Antibody variants against a DUF4440 domain-containing protein

The target was a DUF4440 domain-containing protein from Pandoraea: MAGKHIDAVRQLESARFEAMIEGDVDELEKLLADDLFYVHSNGKRETKREFLDAISSGRRRYLDIDVDPKAQELRQFGDTVVVTGKLKVELETATGSLASQMTYTAVHKLLAEAWLVISWQATRMASAD

The starting binder was an antibody Fv: VH: QVQLQESGPGLVKPSETLSLTCTVSGFSDSGYYWHWVRQAPGKGLEWLGVITSSGSTYYNTPFTSRLTISVDTSKNQFSLKLSSVTAADTAVYYCARSKKQTIDHWGQGTLVTVSS VL: EIVLTQSPDFQSVTPKEKVTITCRASQSLFRRIHWYQQKPDQSPKLLIKHRSSLVSGIPSRFSGSGSGTDFTLTINSLEAEDAATYYCQQVHGNRFTFGQGTKLEIK

Predicted structure:
């Protein structure tokens, strides 16, 4: 039972990152809780609507999100799965791209038979990797 | 399920303008990008250009002076015009849909022959 | 402009054989490489996205890998239906580029 939910959340997290890269806001809508608390690596907080609007408007364009599979850990606590990990993100800028590495915590909760992200927190890593 | 269908003349004379239309059915959606891709007989895929959901166009460099892609949202159509054609423009022309990076749906393709 | 160069151009293959197709990019792409299959007289079909993510409905014998500028598509145990032309693709600044293609033929 627990391993089945862990595998499901791992797949949903991968789908969420791909939807961010593709700018697929319809898919993101299905994966994010309405009361989402999303904190970027620079400390800025966005609601679900603000997060989706930034992607749909093109103000934030994800070129790549590369998760380190060796650093990713998933732990289940009842109807909650906590994911911690490390990833590299590449964002489009006016002059090209900007890559940064970060550690993150994502909290998924089982709500009405769907695993939804309720919280995201990222911390920018120093360039030493 | 989304479907894309190319339409237009199958024969175009040299120096004239090749004109094609892609009709999109199944659903209408923002956030998608609309492409033209061609394939000369026995050759590989050649990307021609794209029109984004905001109406911005991006063309493959060799075609910048000859290519126009446009959209008619009221008819769920987008179009290709390629001016001053030669025999080298003979190809199967595909319309296609993408998100930001991947093309997930293709039309069946239409052969356009440039010949006197 | 980013150029994608595939290798080989052609390969004759035997069923159940492991087949590897390479795609070399003129600059680093991270995971921004995608693979398409085109069977004779058909439209292309998306096979693998974002370097290694298998599209739903595609057999697990297909896999993608690579890093930096060098990427591979692997067919672990070839089936006769896999005779097709394979293309890698990338996008940069809303401009798409395909590799020249690799044709696989059954012996």
């Amino acid at each position: 039972m627990a391993g089945k939910h862990i595998d499901a959340v791992r797949q949903l997290e991968s789908a969420r990152f791909e939807a961010m890269i593709e700018g697929d806001v319809d898919e993101l809508e299905k994966l994010l809780a309405d009361d989402l608390f999303y904190v970027h690596s620079n400390g800025k907080r966005e609601t679900k609507r603000e997060f989706l609007d930034a992607i749909s408007s093109g103000r934030r364009r994800y070129l790549d999100i590369d998760v380190d599979p060796k650093a990713q850990e998933l732990r289940q606590f009842g109807d909650t799965v906590v994911v911690t990990g490390k990833l590299k993100v590449e964002l489009e800028t006016a002059t090209g791209s900007l890559a940064s590495q970060m550690t993150y915590t994502a909290v998924h909760k089982l709500l009405a038979e769907a695993w939804l992200v309720i919280s995201w927190q990222a911390t920018r890593m120093a360039s030493a990797d | 399920q989304v479907q894309l269908q190319e339409s237009g003349p199958g024969l175009v004379k040299p120096s004239e303008t090749l004109s094609l239309t892609c009709t999109v059915s199944g659903f209408s959606d923002s956030g998608y990008y609309w492409h033209w891709v061609r394939q000369a007989p026995g050759k590989g895929l050649e990307w021609l250009g794209v029109i984004t959901s905001s109406g911005s166009t991006y063309y493959n460099t060799p075609f910048t002076s000859r290519l126009t892609i446009s959209v008619d949202t009221s008819k769920n159509q987008f179009s290709l015009k390629l001016s001053s054609v030669t025999a080298a423009d003979t190809a199967v022309y595909y319309c296609a849909r993408s998100k930001k990076q991947t093309i997930d749906h293709w039309g069946q393709g239409t052969l356009v022959t440039v010949s006197s | 402009e980013i150029v994608l160069t595939q290798s080989p151009d052609f390969q004759s293959v035997t069923p159940k054989e492991k087949v590897t197709i390479t795609c070399r990019a003129s600059q680093s792409l991270f995971r921004r490489i995608h693979w398409y299959q085109q069977k004779p007289d058909q439209s292309p079909k998306l096979l693998i996205k974002h370097r290694s993510s298998l599209v739903s409905g595609i057999p697990s014998r297909f896999s993608g890998s690579g890093s930096g500028t060098d990427f591979t598509l692997t067919i672990n145990s070839l089936e006769a239906e896999d005779a097709a032309t394979y293309y890698c693709q990338q996008v940069h600044g809303n401009r798409f580029t395909f590799g020249q293609g690799t044709k696989l033929e059954i012996k």

The site was largely acidic. One side, built from helices and a loop, included Glu18, Ile21, Glu22, Asp24 and Asp26. Strands supplied Leu63, Asp64, Asp66, Lys88 and Glu90, and another loop held Arg61.

Antibody residues carry H: or L: for the heavy or light chain, each numbered sequentially, and target residues have no prefix. All structures and binding effects were computed, and only experiments could confirm them. Each candidate was compared with the template, the best design up to that point.

The first candidate carried L:R31N in CDR-L1 and ranked far lower. The arginine had formed a salt bridge with Asp66 and hydrogen bonds with Asp64 and the Ile65 backbone. The variant could not be placed reliably, but a short, neutral asparagine probably lacked the reach and charge for this acidic strand.

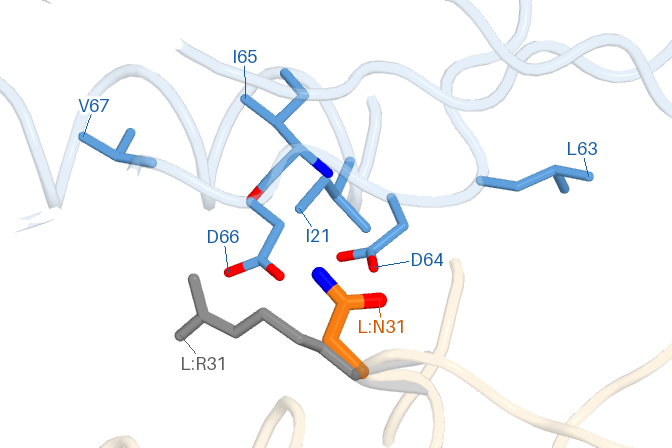
L:R31N is overlaid on the template's pose near Asp64, Ile65 and Asp66, with the old side chain gray, the new one orange and target residues blue. The close-ups each come from a single predicted structure, whose polar contacts are dashed; the text counts only contacts that most of the models share.

Two CDR-H3 mutations, H:K99L and H:T102P, were together predicted to destabilize the complex severely. H:Lys99 had paired with Asp24, and H:Thr102 had hydrogen-bonded to Glu22. No dependable structure emerged, though leucine's lack of charge and proline's inability to donate a hydrogen bond could both have mattered.

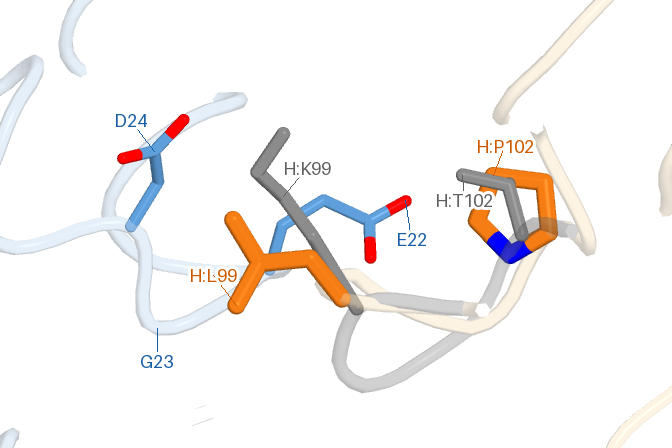
H:K99L and H:T102P are overlaid on the template's pose beside Glu22, Gly23 and Asp24.

With H:T102S and L:R31Y, predicted affinity decreased sharply. The binding geometry was uncertain. Serine kept a hydroxyl to offer Glu22, whereas tyrosine could not replace the salt bridge to Asp66, so the light-chain mutation seemed the likelier cause.

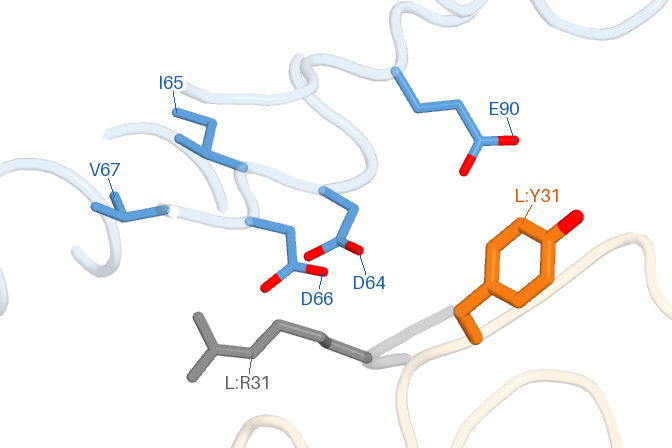
L:R31Y is superimposed on the template's pose near Asp64, Asp66 and Glu90.

One position along CDR-L1, L:R32H was expected to give a much weaker binder. L:Arg32 had rested against Leu63 and formed a salt bridge with Glu90. Histidine, shorter and mostly neutral, would presumably struggle to do both, although its contacts could not be established.

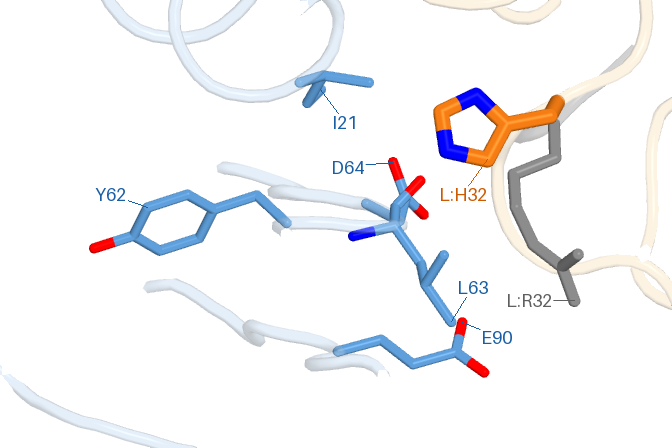
L:R32H is shown on the template's pose with Leu63, Asp64 and Glu90.

The CDR-H3 pair H:K100R and H:T102S ranked higher and became the template. H:Arg100 preserved the lysine's backbone hydrogen bonds to Glu22, reached the Ile55 backbone, and lay against Arg61 despite their shared charge. H:Ser102 gave up threonine's packing on Glu22 but bonded to it through both backbone and side chain. Arginine's broad guanidinium group may have helped, but neither mutation was tested alone.

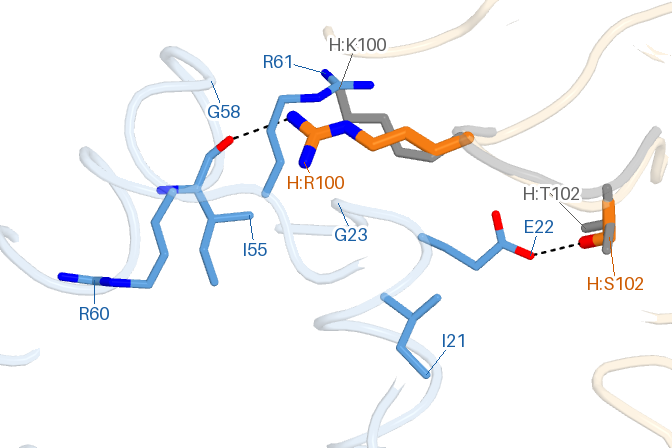
H:K100R and H:T102S appear with Glu22, Gly23, Ile55 and Arg61.

Next, L:F30W in CDR-L1 was predicted to stabilize the complex, and it was carried forward. In the template, phenylalanine had only grazed Asp64 and Glu90. Tryptophan spread across Asp64, Asp66, Lys88, Val89, Glu90 and Ala99, suggesting that its larger ring could use the carbon-rich parts of a charged surface. Its neighbours shifted too: L:Arg31 moved a salt bridge from Asp64 to Glu18, and L:Arg32 gained one with Asp64.

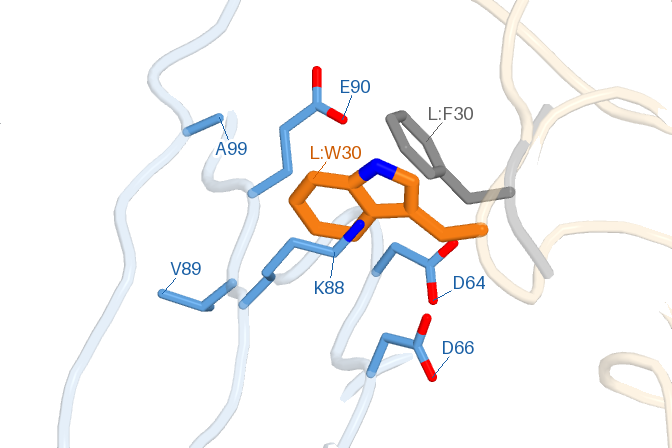
L:F30W is shown among Asp64, Asp66, Lys88, Val89, Glu90 and Ala99.

Combining H:Y33W in CDR-H1 with L:W30N decreased predicted affinity. The hydrogen bond from H:Tyr33 to Arg61 disappeared, and L:Asn30 merely brushed Asp64 where tryptophan had covered the strands. New polar contacts elsewhere, including a salt bridge from L:Lys49 to Glu18, apparently did not compensate.

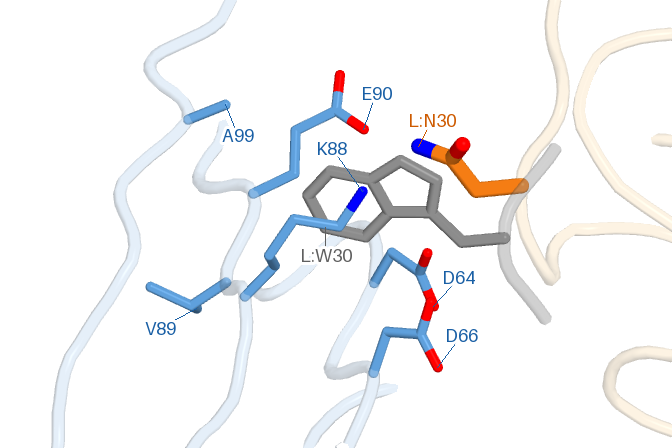
L:W30N is drawn with Asp64, Lys88, Val89 and Glu90.

A candidate with L:W30G and L:R32N ranked far lower. Glycine left almost none of the tryptophan's packing. L:Asn32 found a hydrogen bond to the Leu63 backbone, but the salt bridges to Asp64 and Glu90 were gone. The loop had lost both surface coverage and charge pairing, and either could have contributed.

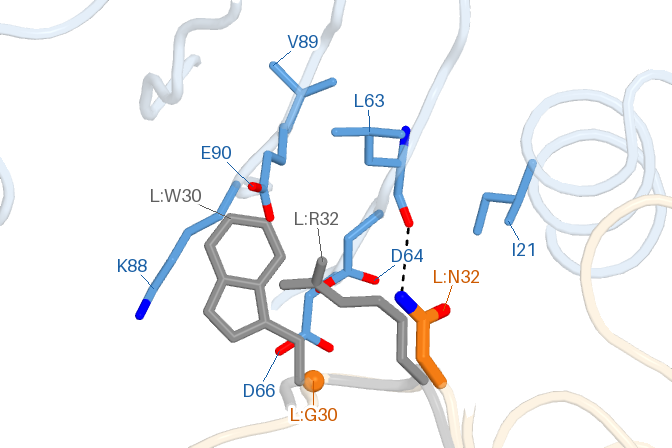
L:W30G and L:R32N appear beside Leu63, Asp64, Asp66 and Glu90.

L:W30E, together with L:S53N in CDR-L2, was predicted to destabilize the complex greatly. Asparagine maintained the serine's hydrogen bond to Glu18. Glutamate paired with Lys88, but it lost the ring's packing and brought negative charge close to Asp64. That trade was the more plausible cause, and a reminder to weigh a new salt bridge against its surroundings.

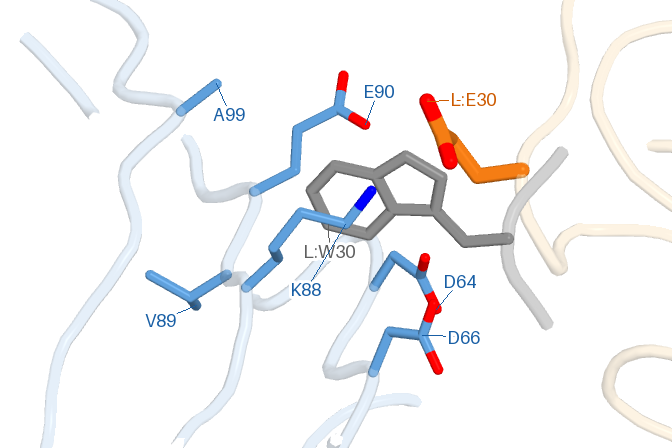
L:W30E is shown near Asp64, Asp66, Lys88 and Glu90.

The candidate bearing L:L29F and L:H50K was expected to be a far weaker binder. L:Leu29 in CDR-L1 had hardly met the target, while L:His50 in CDR-L2 had nestled against Glu18, Ile21 and Glu22, hydrogen-bonding to Glu22. Without a trustworthy model the cause stayed open: lysine may have fitted poorly despite its favorable charge, or phenylalanine may have distorted its own loop.

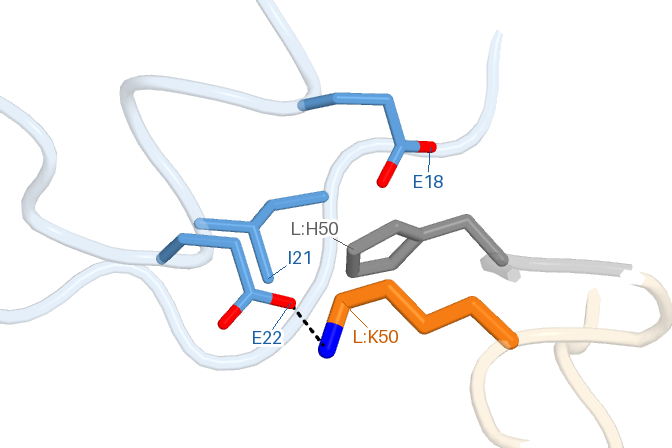
L:H50K is drawn with Glu18, Ile21 and Glu22.

H:R100L with L:N94H in CDR-L3 ranked lower. Leucine retained the backbone hydrogen bonds to Glu22 but lost the contacts with Ile55 and Arg61. Histidine gained packing and a hydrogen bond with Arg61, which seemingly fell short of replacing what the arginine had supplied.

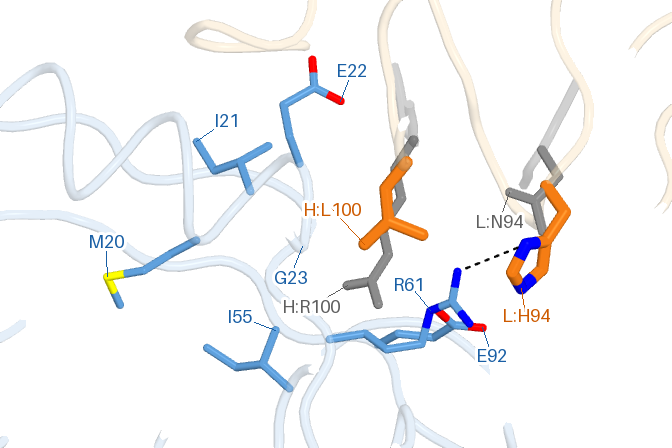
H:R100L and L:N94H appear with Glu22, Ile55 and Arg61.

With H:K99R and H:S102T, predicted affinity increased, and this candidate became the template. H:Lys99 had been lying against Glu22 and Asp24, by then without a salt bridge. Arginine kept that packing and bridged to both Asp24 and Asp26, while the restored threonine added packing to the hydrogen bonds with Glu22. Either mutation, or both, could have produced the gain.

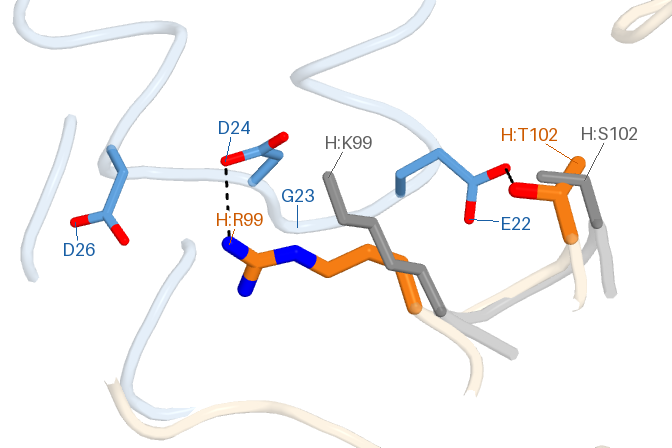
H:K99R and H:S102T are shown beside Glu22, Asp24 and Asp26.

Introducing H:T102F and L:R31S was predicted to destabilize the complex substantially. Phenylalanine still touched Glu22 but made no hydrogen bonds to it. Serine lost the arginine's salt bridge to Glu18 and its contact with Asp66, and neighbouring L:Trp30 lost its packing against Lys88 and Val89. The cost therefore seemed to extend beyond the mutated residues.

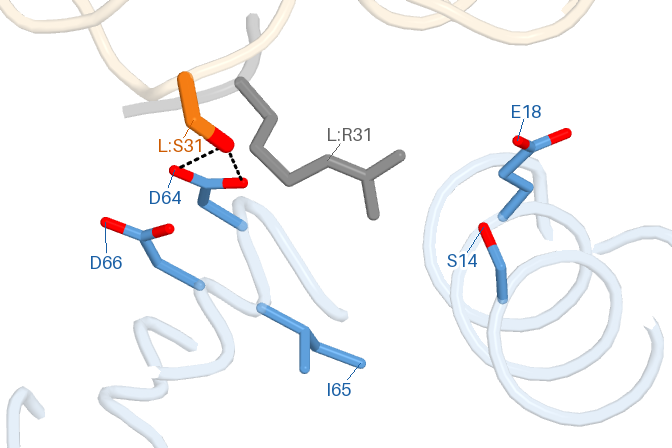
L:R31S is drawn with Glu18, Asp64 and Asp66.

The pairing of H:Y33Q and L:S53R ranked much lower. H:Tyr33 had hydrogen-bonded to Arg61, and L:Ser53 to Glu18. Both replacements could in principle make such bonds, and with no reliable placement of the variant, contacts did not explain the result.

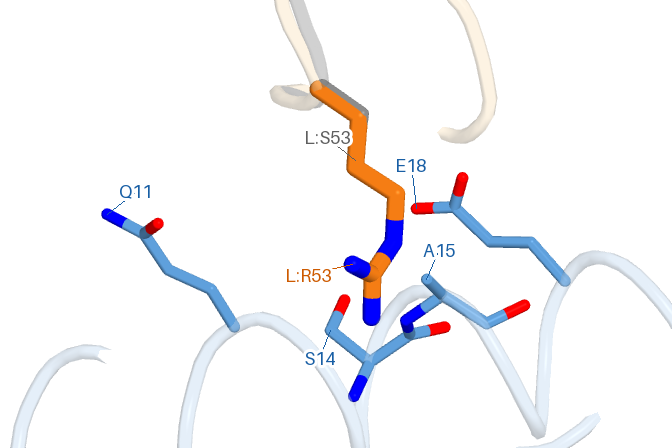
L:S53R is overlaid on the template's pose near Gln11, Ser14, Ala15 and Glu18.

The best design overall carried H:K99R, H:K100R and L:F30W, with H:Thr102 back in place, and it ranked far higher than the start: VH: QVQLQESGPGLVKPSETLSLTCTVSGFSDSGYYWHWVRQAPGKGLEWLGVITSSGSTYYNTPFTSRLTISVDTSKNQFSLKLSSVTAADTAVYYCARSRRQTIDHWGQGTLVTVSS VL: EIVLTQSPDFQSVTPKEKVTITCRASQSLWRRIHWYQQKPDQSPKLLIKHRSSLVSGIPSRFSGSGSGTDFTLTINSLEAEDAATYYCQQVHGNRFTFGQGTKLEIK

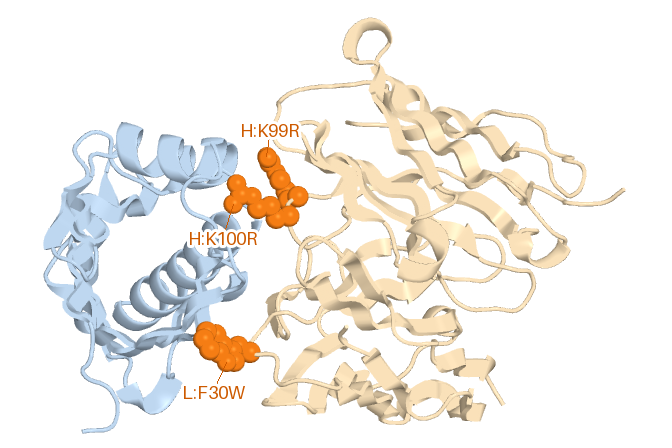
The whole complex is shown with the target pale blue, the antibody pale orange, and the H:K99R, H:K100R and L:F30W side chains as orange spheres.

What did this target want? In the confidently modelled final interface, CDR-H3 gathered around Glu22. The predictions favored arginine at H:99 to reach Asp24 and Asp26, arginine at H:100 alongside Arg61, and a small hydroxyl-bearing residue at H:102, though these preferences all came from paired mutations. H:Gln101, H:Tyr33, L:His50 and L:Ser53 supplied further hydrogen bonds.

The clearest evidence came from single mutations in CDR-L1, where the predictions favored a large aromatic at L:30, preferably tryptophan, followed by arginines at L:31 and L:32 for the surrounding carboxylates. They disfavored candidates that removed those arginines, put a small or acidic residue at L:30, or placed proline or phenylalanine at H:102. Positive charge alone appeared insufficient, since candidates adding it at L:50 or L:53 ranked far lower. The predictions favored it where the side chain also fitted the surface.